The target is a toxin-antitoxin system antitoxin subunit from Desulfobacterales.

Target sequence: MSDLIKENFQKILQSLEMIKKRFETIKTPDDFVLSNEGITLLDSISMRLQVVGELLKKIDKHDNTFLNQYPSIEWQQIMRLRDIISHHYDSIDNEIVFDICTNHITKLETAIREILN

Starting nanobody binder, numbered sequentially along its chain: QVQLVESGGGLVQPGGSLRLSCAASGFTFSYYDLGWFRQDPGKEREFVAALKSSGDSTAYADSVKGRFTISRDNAKNTLYLQMNNPKPEDTAVYYCARGFQLFPEDLSTGMNYWGQGTQVTVSS

Computed backbone of the complex, before any changes:
């Protein structure tokens, strides 16, 4: 595994840890939009999700066969995170952000740690 | 705003046919897994059919295999369920659903947003 690939996966893990910490106080999708604190967390988590997608695009551009070794992960969906978390026309879909944080972040973190091991 | 609006429900005779539609808006339709679920009063929602976002994988409940066909039209942002040879046990409220998965296992799970439903009644 090249140093560039390893470095970008480590940056992805850092972003996933930030997402987990910021998500700790969110219990429902509505918590993201009912207060200024919730809206701030939604924006900050969404920025981290977009960074994760961009770092994966860098890995794939460097070696376009590397991710194919791990077919159990929907890498294209992760690369599309910017588009997935957006409503059309400038808003963030708090429902999908909540779902990603609840159901996918810890699994993705575990899978990336195994890739790096 | 994310919306899933079902239509096409109604009364159908056994052995006939009915096509359900689900109009989607407020999200990039082609990026999501899509499915149909149904619910009888007082029971839990039951999986009927699902289709991967890639369009190359489908799943059906055993009770509807060979009779129902799920399909999507990305240009129209519309999901369909073609119900051929319906039976009285197919009577239910049918829900359109979308889902997002990073770890593909079973298409019958992971749906996280539903429409309001359309009633299908199969008479004798």
């Amino acid at each position: 595994m090249s140093d560039l690939i390893k470095e970008n996966f480590q940056k992805i893990l850092q972003s996933l840890e930030m997402i987990k910490k910021r998500f700790e106080t969110i219990k429902t999708p509505d918590d993201f939009v009912l207060s200024n604190e919730g809206i701030t967390l939604l924006d900050s988590i969404s920025m981290r999700l977009q960074v994760v997608g961009e770092l994966l695009k860098k890995i794939d551009k460097h070696d376009n066969t590397f991710l194919n070794q791990y077919p159990s992960i929907e890498w294209q969906q992760i690369m599309r995170l910017r588009d997935i978390i957006s409503h059309h026309y400038d808003s963030i879909d708090n429902e999908i952000v909540f779902d990603i944080c609840t159901n996918h972040i810890t699994k993705l973190e575990t899978a990336i740690r195994e890739i790096l091991n | 705003q994310v919306q899933l609006v079902e239509s096409g429900g109604g009364l159908v005779q056994p052995g006939g046919s009915l096509r359900l539609s689900c109009a989607a808006s407020g999200f990039t339709f082609s990026y999501y897994d899509l499915g149909w679920f149904r619910q009888d009063p007082g029971k839990e929602r039951e999986f009927v059919a699902a289709l991967k976002s890639s369009g190359d994988s489908t799943a059906y409940a055993d009770s509807v295999k060979g009779r129902f066909t799920i399909s999507r039209d990305n240009a129209k942002n519309t999901l369909y369920l073609q119900m051929n040879n319906p039976k009285p046990e197919d009577t239910a409220v049918y829900y359109c659903a979308r889902g997002f998965q990073l770890f593909p296992e079973d298409l019958s799970t992971g749906m996280n947003y539903w429409g309001q439903g359309t009633q299908v009644t199969v008479s004798s």

All structures and outcomes here are computed predictions, and none has been tested by experiment.

Q: Trial 1 applies S53R+F103V to the starting design, the first parent. Binder Ser53 in CDR2 grazes target Gln77, and Phe103 in CDR3 packs against target Ile73, Lys107 and Leu108. What happens?

A: The variant is a far poorer predicted binder, with no reliable pose. A smaller side chain at 103 may give up hydrophobic contact, but its effect cannot be separated from that of the arginine.

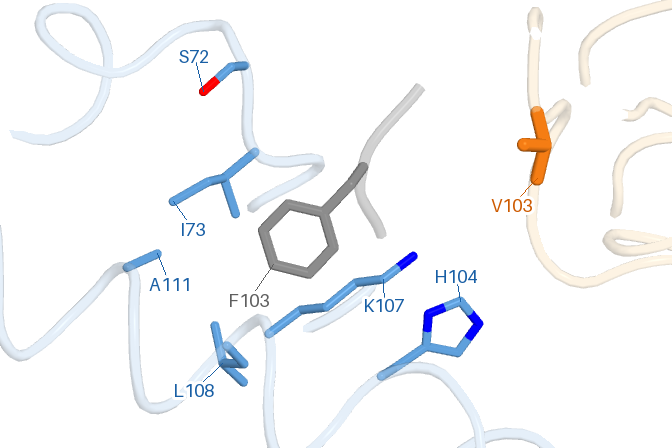
F103V laid onto the parent's pose near target Ile73, Lys107 and Leu108, with the old side chain gray, the new one orange and target residues blue. Dashes in these pictures mark polar contacts in a single prediction; the description keeps to bonds found in a majority of the models.

Q: Trial 2 makes S53R+Q101S+P104K. Binder Ser53 skims target Gln77. In CDR3, Gln101 brushes target Glu74, Gln77 and His104, while Pro104 rests on target Ser72 and Glu74. How does it compare?

A: This is a poorer predicted binder. Arg53 hydrogen-bonds to target Gln77, Lys104 bonds to the backbone of target Pro71 and Ser72, and Ser101 stays marginal. Those gains may be outweighed elsewhere: binder Phe100 stops packing on target His104, and Asn112 loses its hydrogen bond to target Asp99.

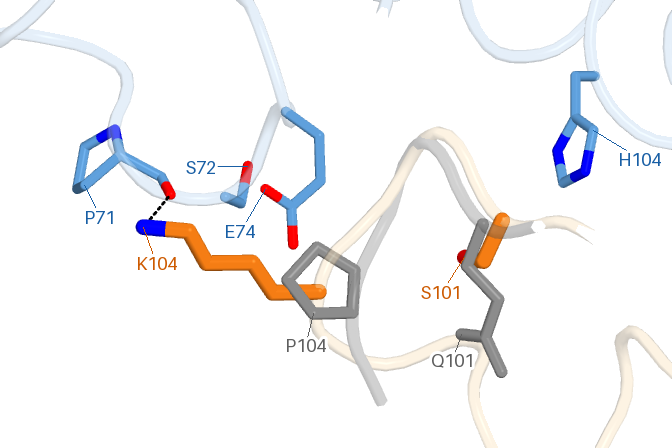
P104K and Q101S beside target Pro71, Ser72, Glu74 and His104.

Q: Trial 3 combines Q101S+F103V+P104K in CDR3. Binder Gln101 has only glancing contacts, Phe103 lies on target Ile73, Lys107 and Leu108, and Pro104 on target Ser72 and Glu74. What is the result?

A: A better predicted binder emerges and becomes the parent. Val103 keeps target Lys107 and Leu108, while Lys104 again bonds to the Pro71 and Ser72 backbone. Unlike proline, lysine can donate hydrogen bonds, which plausibly suits this target loop. The gain comes despite binder Arg98 losing its salt bridge to target Asp93. Both earlier variants carried Arg53, suggesting that it was a liability.

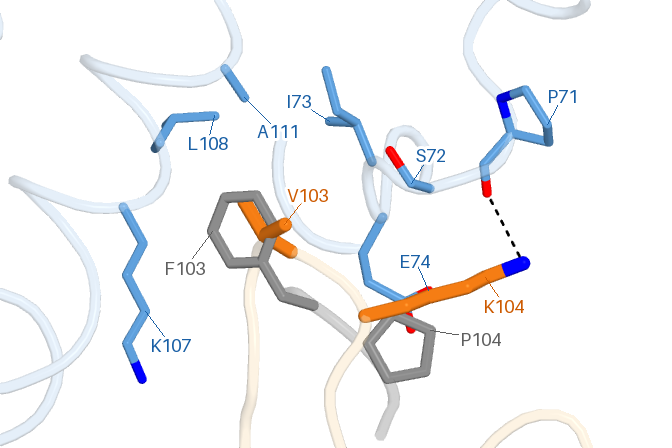
F103V and P104K with target Pro71 to Glu74, Lys107 and Leu108.

Q: Trial 4 introduces Y31R+F100D+L102Y. Binder Tyr31 in CDR1 packs on target Arg80, Asp83 and Ile84. In CDR3, Phe100 sits against target Ile84, Ile96, Ile100 and His104, and Leu102 against target Gln77, Ile78 and His104. How does it fare?

A: It is a far poorer predicted binder and finds no dependable pose. Placing a charged aspartate among isoleucines is probably costly, though the other edits may contribute.

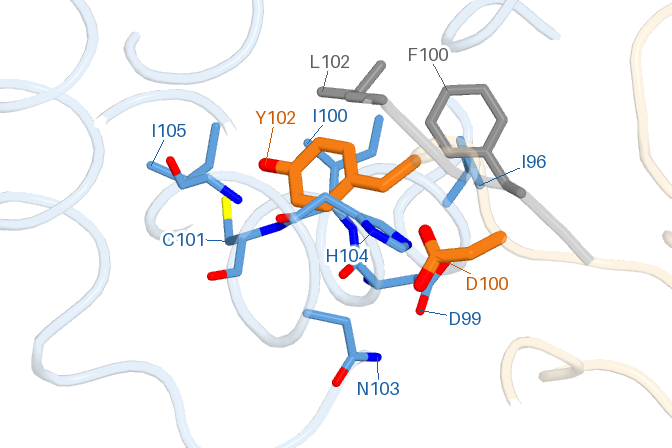
L102Y and F100D laid onto the parent's pose near target Ile96, Ile100 and His104.

Q: Trial 5 tests Y31V+S53D+S101A. Binder Tyr31 covers target Arg80, Asp83 and Ile84, while Ser53 and Ser101 hardly reach the target. Better or poorer?

A: The edits give a poorer predicted binder. Val31 keeps the tyrosine's partners, and Asp53 forms a salt bridge with target Arg80. However, binder Phe100 loses target Ile84 and its backbone bond to His104, and Asn112 loses its bond to target Asp99. The new charge pair apparently cannot compensate for a loosened CDR3.

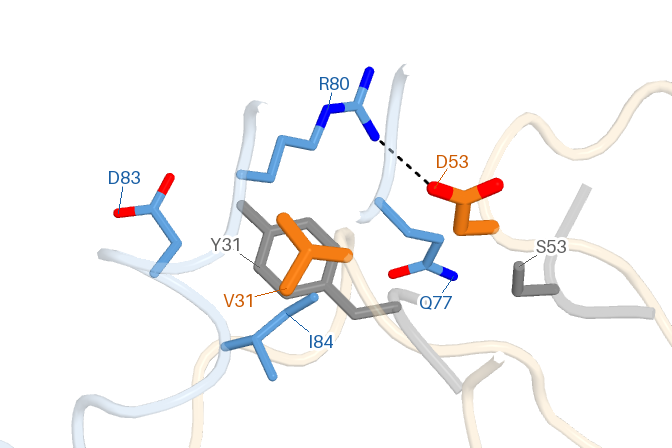
Y31V and S53D beside target Gln77, Arg80, Asp83 and Ile84.

Q: Trial 6 pairs Y31I+S101N. Binder Tyr31 lies along target Arg80, Asp83 and Ile84, and Ser101 skims target Glu74, Gln77 and His104. What follows?

A: The result is a poorer predicted binder. Ile31 packs on target Ile84 and Ile96 but leaves Arg80 and Asp83, and Asn101 adds no firm contact. Binder Asn112 also loses its bond to target Asp99. Isoleucine may serve the charged edge of this patch less well than tyrosine does.

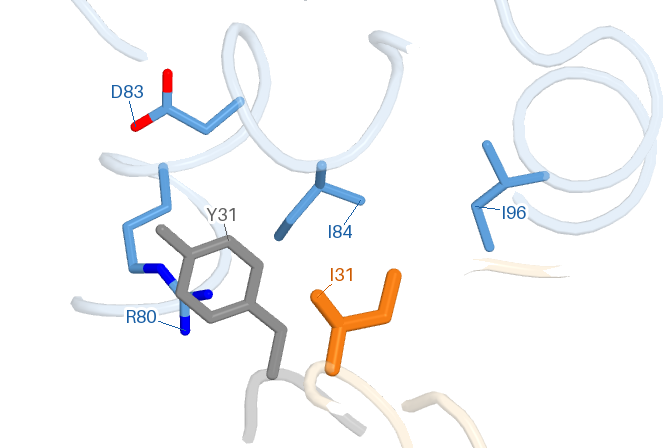
Y31I among target Arg80, Asp83, Ile84 and Ile96.

Q: Trial 7 makes Y31S+N112A. Besides packing on target Arg80, Asp83 and Ile84, binder Tyr31 bonds through its backbone to target Gln77. Asn112 in CDR3 hydrogen-bonds to target Asp99. What is the effect?

A: This variant is a far poorer predicted binder. Ser31 only brushes the tyrosine's partners, and Ala112 has no lasting contact. Shortening both side chains probably removes packing and polar support together.

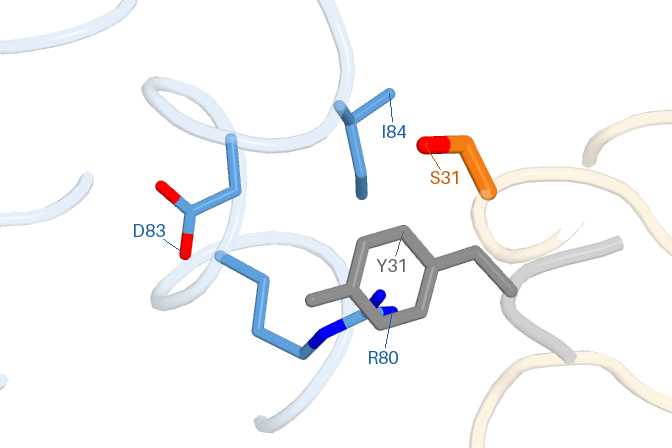
Y31S facing target Arg80, Asp83 and Ile84.

Q: Trial 8 applies F100Y+L102F+E105D in CDR3. Binder Phe100 contacts target Ile84, Ile96, Ile100 and His104, Leu102 contacts target Gln77, Ile78 and His104, and Glu105 forms a salt bridge with target Lys107. How does it compare?

A: These conservative edits yield a far poorer predicted binder. Tyr100 bonds to the target's Gln77 backbone and reaches Leu81 but leaves Ile96. Phe102 reaches target Leu81, Ile100 and Leu108, and Asp105 keeps the salt bridge. The contacts do not explain so large a drop.

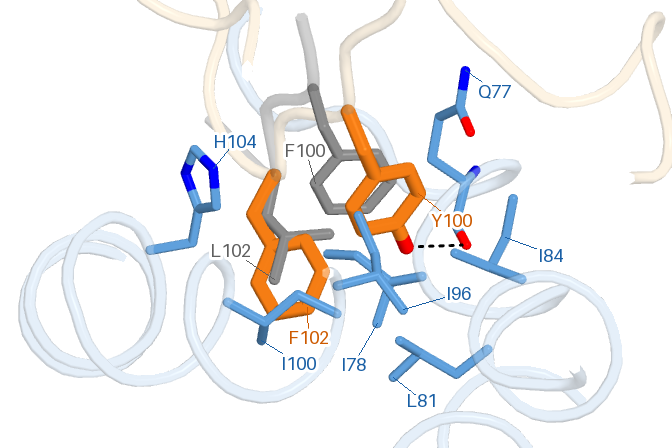
L102F and F100Y among target Gln77, Ile78, Leu81, Ile84, Ile96, Ile100 and His104.

Q: Trial 9 tests G26H+Y32W+L102H. In the binder's CDR1, Gly26 has no stable contact and Tyr32 grazes target Ile84 and Ile96. Leu102 packs on target Gln77, Ile78 and His104 and pairs backbones with target Glu74. What happens?

A: The design is a far poorer predicted binder and adopts a different pose. Trp32 lies on target Glu95, Ile96 and Asp99, His102 merely skims target Asn103, and His26 stays unengaged. A polar ring at 102 or extra bulk at 32 may have dislodged the original arrangement.

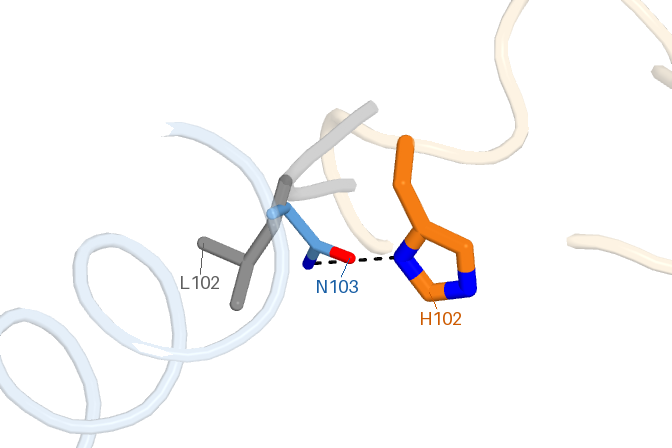
L102H near target Asn103, with the parent laid onto the variant's pose.

Q: Trial 10 introduces Y31P+S101Y+V103I. Binder Tyr31 engages target Gln77, Arg80, Asp83 and Ile84, Ser101 is peripheral, and Val103 rests on target Lys107 and Leu108. What is the outcome?

A: A poorer predicted binder results. Ile103 reaches target Ile73 and Tyr101 remains peripheral, but Pro31 packs only on target Ile96. Losing the tyrosine's packing and its backbone bond to Gln77 probably outweighs the gain at 103.

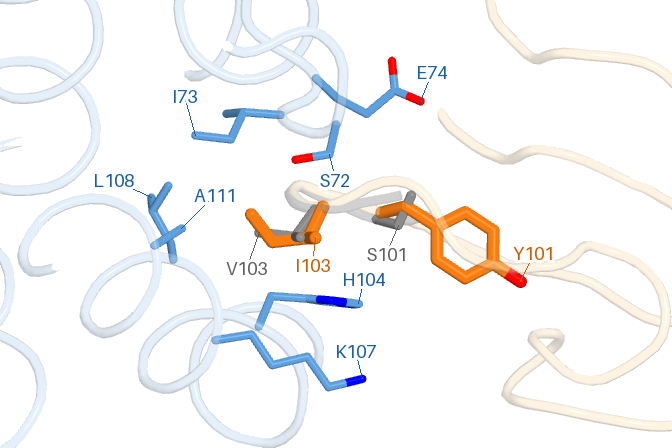
V103I and S101Y near target Ile73, Glu74, His104, Lys107 and Leu108.

Q: Trial 11 combines S53Q+F100H+V103R. Binder Ser53 brushes target Gln77, Phe100 lies on target Ile84, Ile96, Ile100 and His104, and Val103 on target Lys107 and Leu108. How does it fare?

A: It is a far poorer predicted binder, without a trustworthy pose. Two hydrophobic side chains become polar, and Arg103 could be repelled by target Lys107, but no single edit can be blamed.

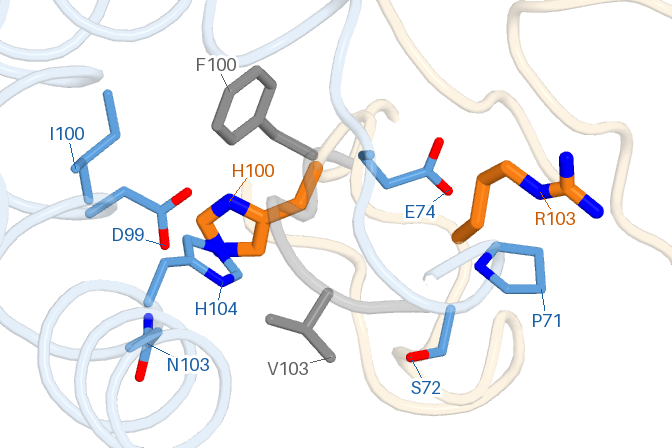
F100H and V103R laid onto the parent's pose near target Ser72, Glu74, Ile100 and His104.

Q: Trial 12 makes Y32F+L34M in CDR1. Binder Tyr32 only skims target Ile84 and Ile96, and Leu34 has no steady contact. What changes?

A: The pair gives a better predicted binder, which becomes the parent. Phe32 packs on both isoleucines, probably because a ring without a hydroxyl suits this nonpolar surface. Binder Arg98 regains its salt bridge to target Asp93, and Tyr113 packs on target Glu95. Met34 makes no lasting contact but could contribute indirectly.

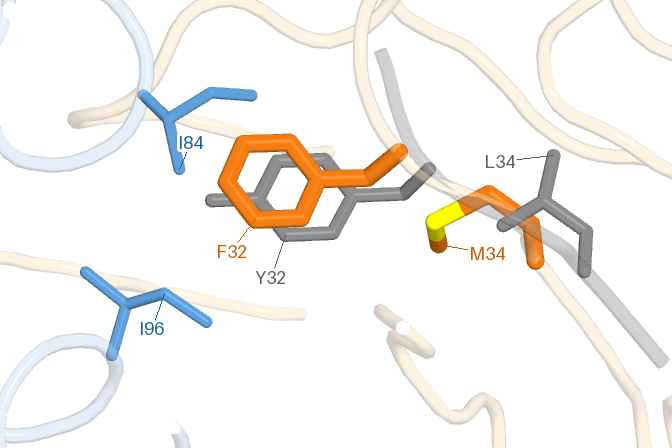
Y32F and L34M with target Ile84 and Ile96.

Q: Trial 13 applies Y31F+K52V+R98S. Binder Tyr31 packs on target Arg80, Asp83 and Ile84. Lys52 in CDR2 and Arg98 in CDR3 form salt bridges with target Glu74 and Asp93, respectively. What is the result?

A: This is a far poorer predicted binder. Phe31 preserves the tyrosine's contacts, but Val52 and Ser98 disengage, and binder Phe100 loses its backbone bond to target His104. Removing both positive charges opposite acidic target residues is the likeliest cause.

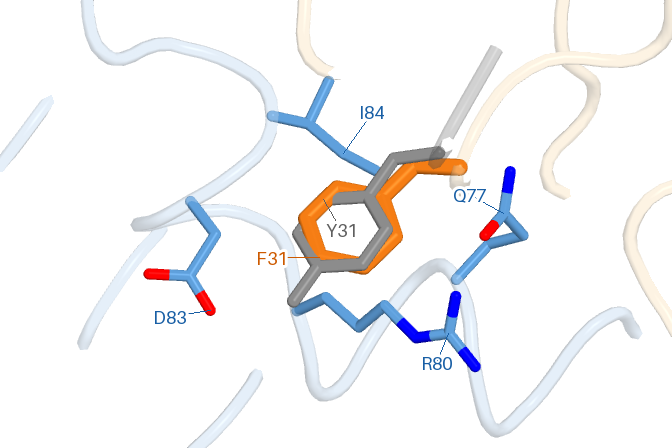
Y31F against target Gln77, Arg80, Asp83 and Ile84.

Q: Trial 14 tests Y31R+S101L+K104Y. Binder Tyr31 covers target Arg80, Asp83 and Ile84, and Ser101 is marginal. Lys104 bonds to the backbone of target Pro71 and Ser72 and packs on Glu74. Better or poorer?

A: The variant is a far poorer predicted binder, and no reliable pose appears. As in trial 4, Arg31 might be repelled by target Arg80, and tyrosine may fit the Pro71 loop less well than lysine. Neither effect is isolated.

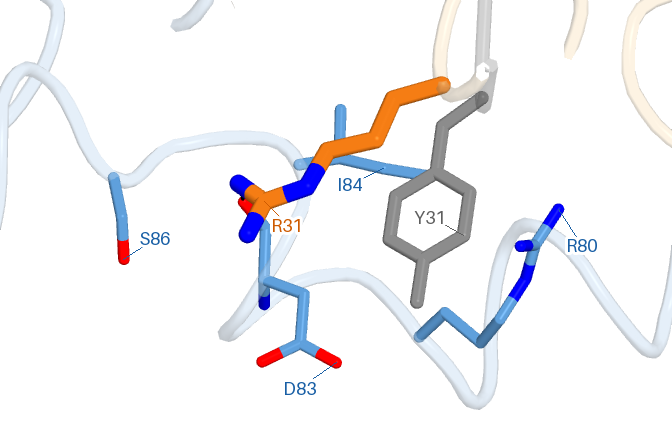
Y31R laid out with target Arg80, Asp83, Ile84 and Ser86.

Q: Trial 15 introduces F27G+F32T+F100I. Binder Phe27 in CDR1 grazes target Asp93. Phe32 and Phe100 both pack on target Ile84 and Ile96, with Phe100 also on Gln77 and Ile100. What follows?

A: A far poorer predicted binder comes of it. Gly27 and Thr32 make only faint contacts, and the binder's new Ile100 keeps target Gln77 and Ile84 but loses target Ile96 and Ile100. The smaller side chains seem unable to span the isoleucine patch.

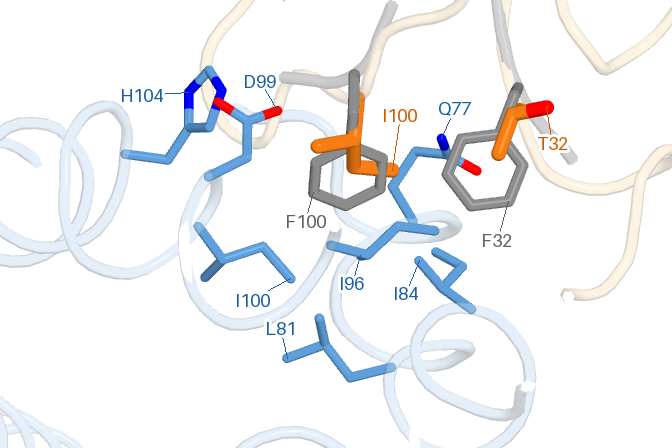
F100I and F32T near target Gln77, Ile84, Ile96 and Ile100.

Q: Trial 16 combines Y31W+K52R+S101G. Binder Tyr31 rests on target Arg80, Asp83 and Ile84, Lys52 pairs with target Glu74, and Ser101 brushes target Glu74, Gln77 and His104. How does it compare?

A: It is a far poorer predicted binder, with no credible pose. Tryptophan may be too bulky, or glycine may make CDR3 too flexible, but there are no contacts to settle the matter.

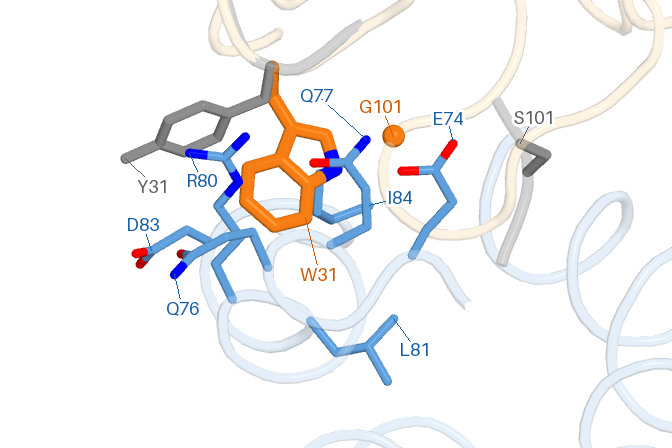
Y31W and S101G laid onto the parent's pose near target Glu74, Gln77, Arg80, Asp83 and Ile84.

Q: Trial 17 makes Y31H+S101R+V103F. Binder Tyr31 engages target Gln77, Arg80, Asp83 and Ile84, Ser101 is peripheral, and Val103 now packs only on target Lys107. What is the effect?

A: These edits produce a better predicted binder and are kept. Phe103 spreads across target Ile73, Lys107, Leu108 and Ala111. His31 hydrogen-bonds to the target's Asp83 backbone and still packs on Ile84, while Arg101 stays peripheral. Binder Thr28 gains a bond to target His87, although Lys52 loses its salt bridge to target Glu74. Fuller packing at 103 and the new hydrogen bonds plausibly share the credit.

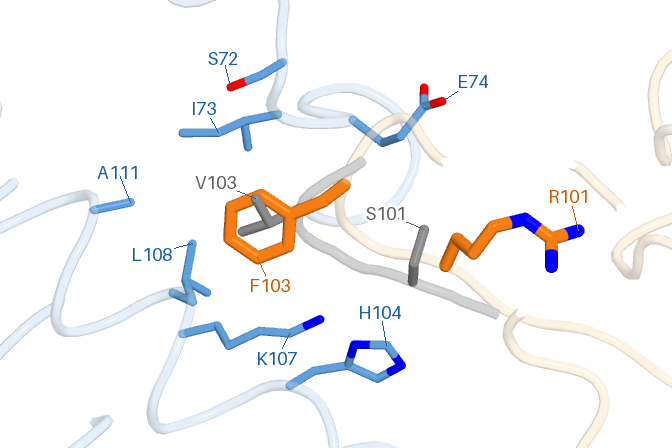
V103F and S101R near target Ile73, Glu74, Lys107, Leu108 and Ala111.

The trial 17 design is the best overall, a far better predicted binder than the start, with a confidently modelled interface. It carries Y31H+Y32F+L34M+Q101R+P104K, with Phe103 restored.

Final sequence: QVQLVESGGGLVQPGGSLRLSCAASGFTFSHFDMGWFRQDPGKEREFVAALKSSGDSTAYADSVKGRFTISRDNAKNTLYLQMNNPKPEDTAVYYCARGFRLFKEDLSTGMNYWGQGTQVTVSS

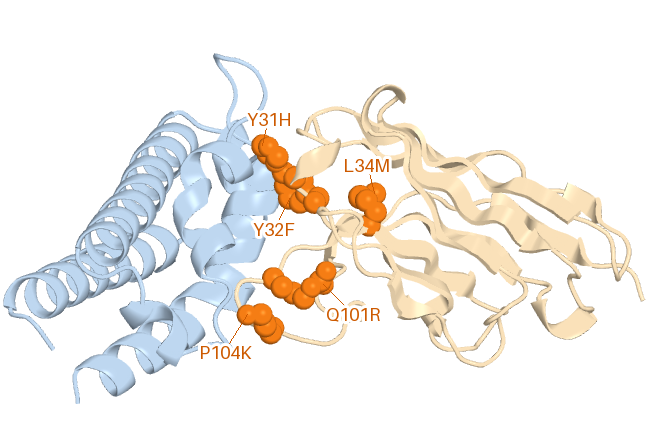
The final complex, with the target pale blue, the binder pale orange and side chains that differ from the start as orange spheres.

The predictions favor hydrophobic packing at the center: binder Phe32 and Phe100 on target Ile84 and Ile96, Leu102 on target Ile78 and His104, and Phe103 on target Ile73 and Leu108, where valine is also tolerated. Around that, they favor histidine or tyrosine at binder position 31 beside target Asp83, and Lys104 along the target's Pro71 loop. Binder Arg98, Glu105 and Asn112 supply polar partners for target Asp93, Lys107 and Asp99.

Although no edit was tested alone, the predictions argue against replacing binder Phe100 or Leu102, even conservatively. They also disfavor small side chains, arginine or tryptophan at 31, larger residues at 53, and removing the charges at 52 and 98 together. New hydrogen bonds or salt bridges at the rim appear to be a poor trade when the central packing loosens.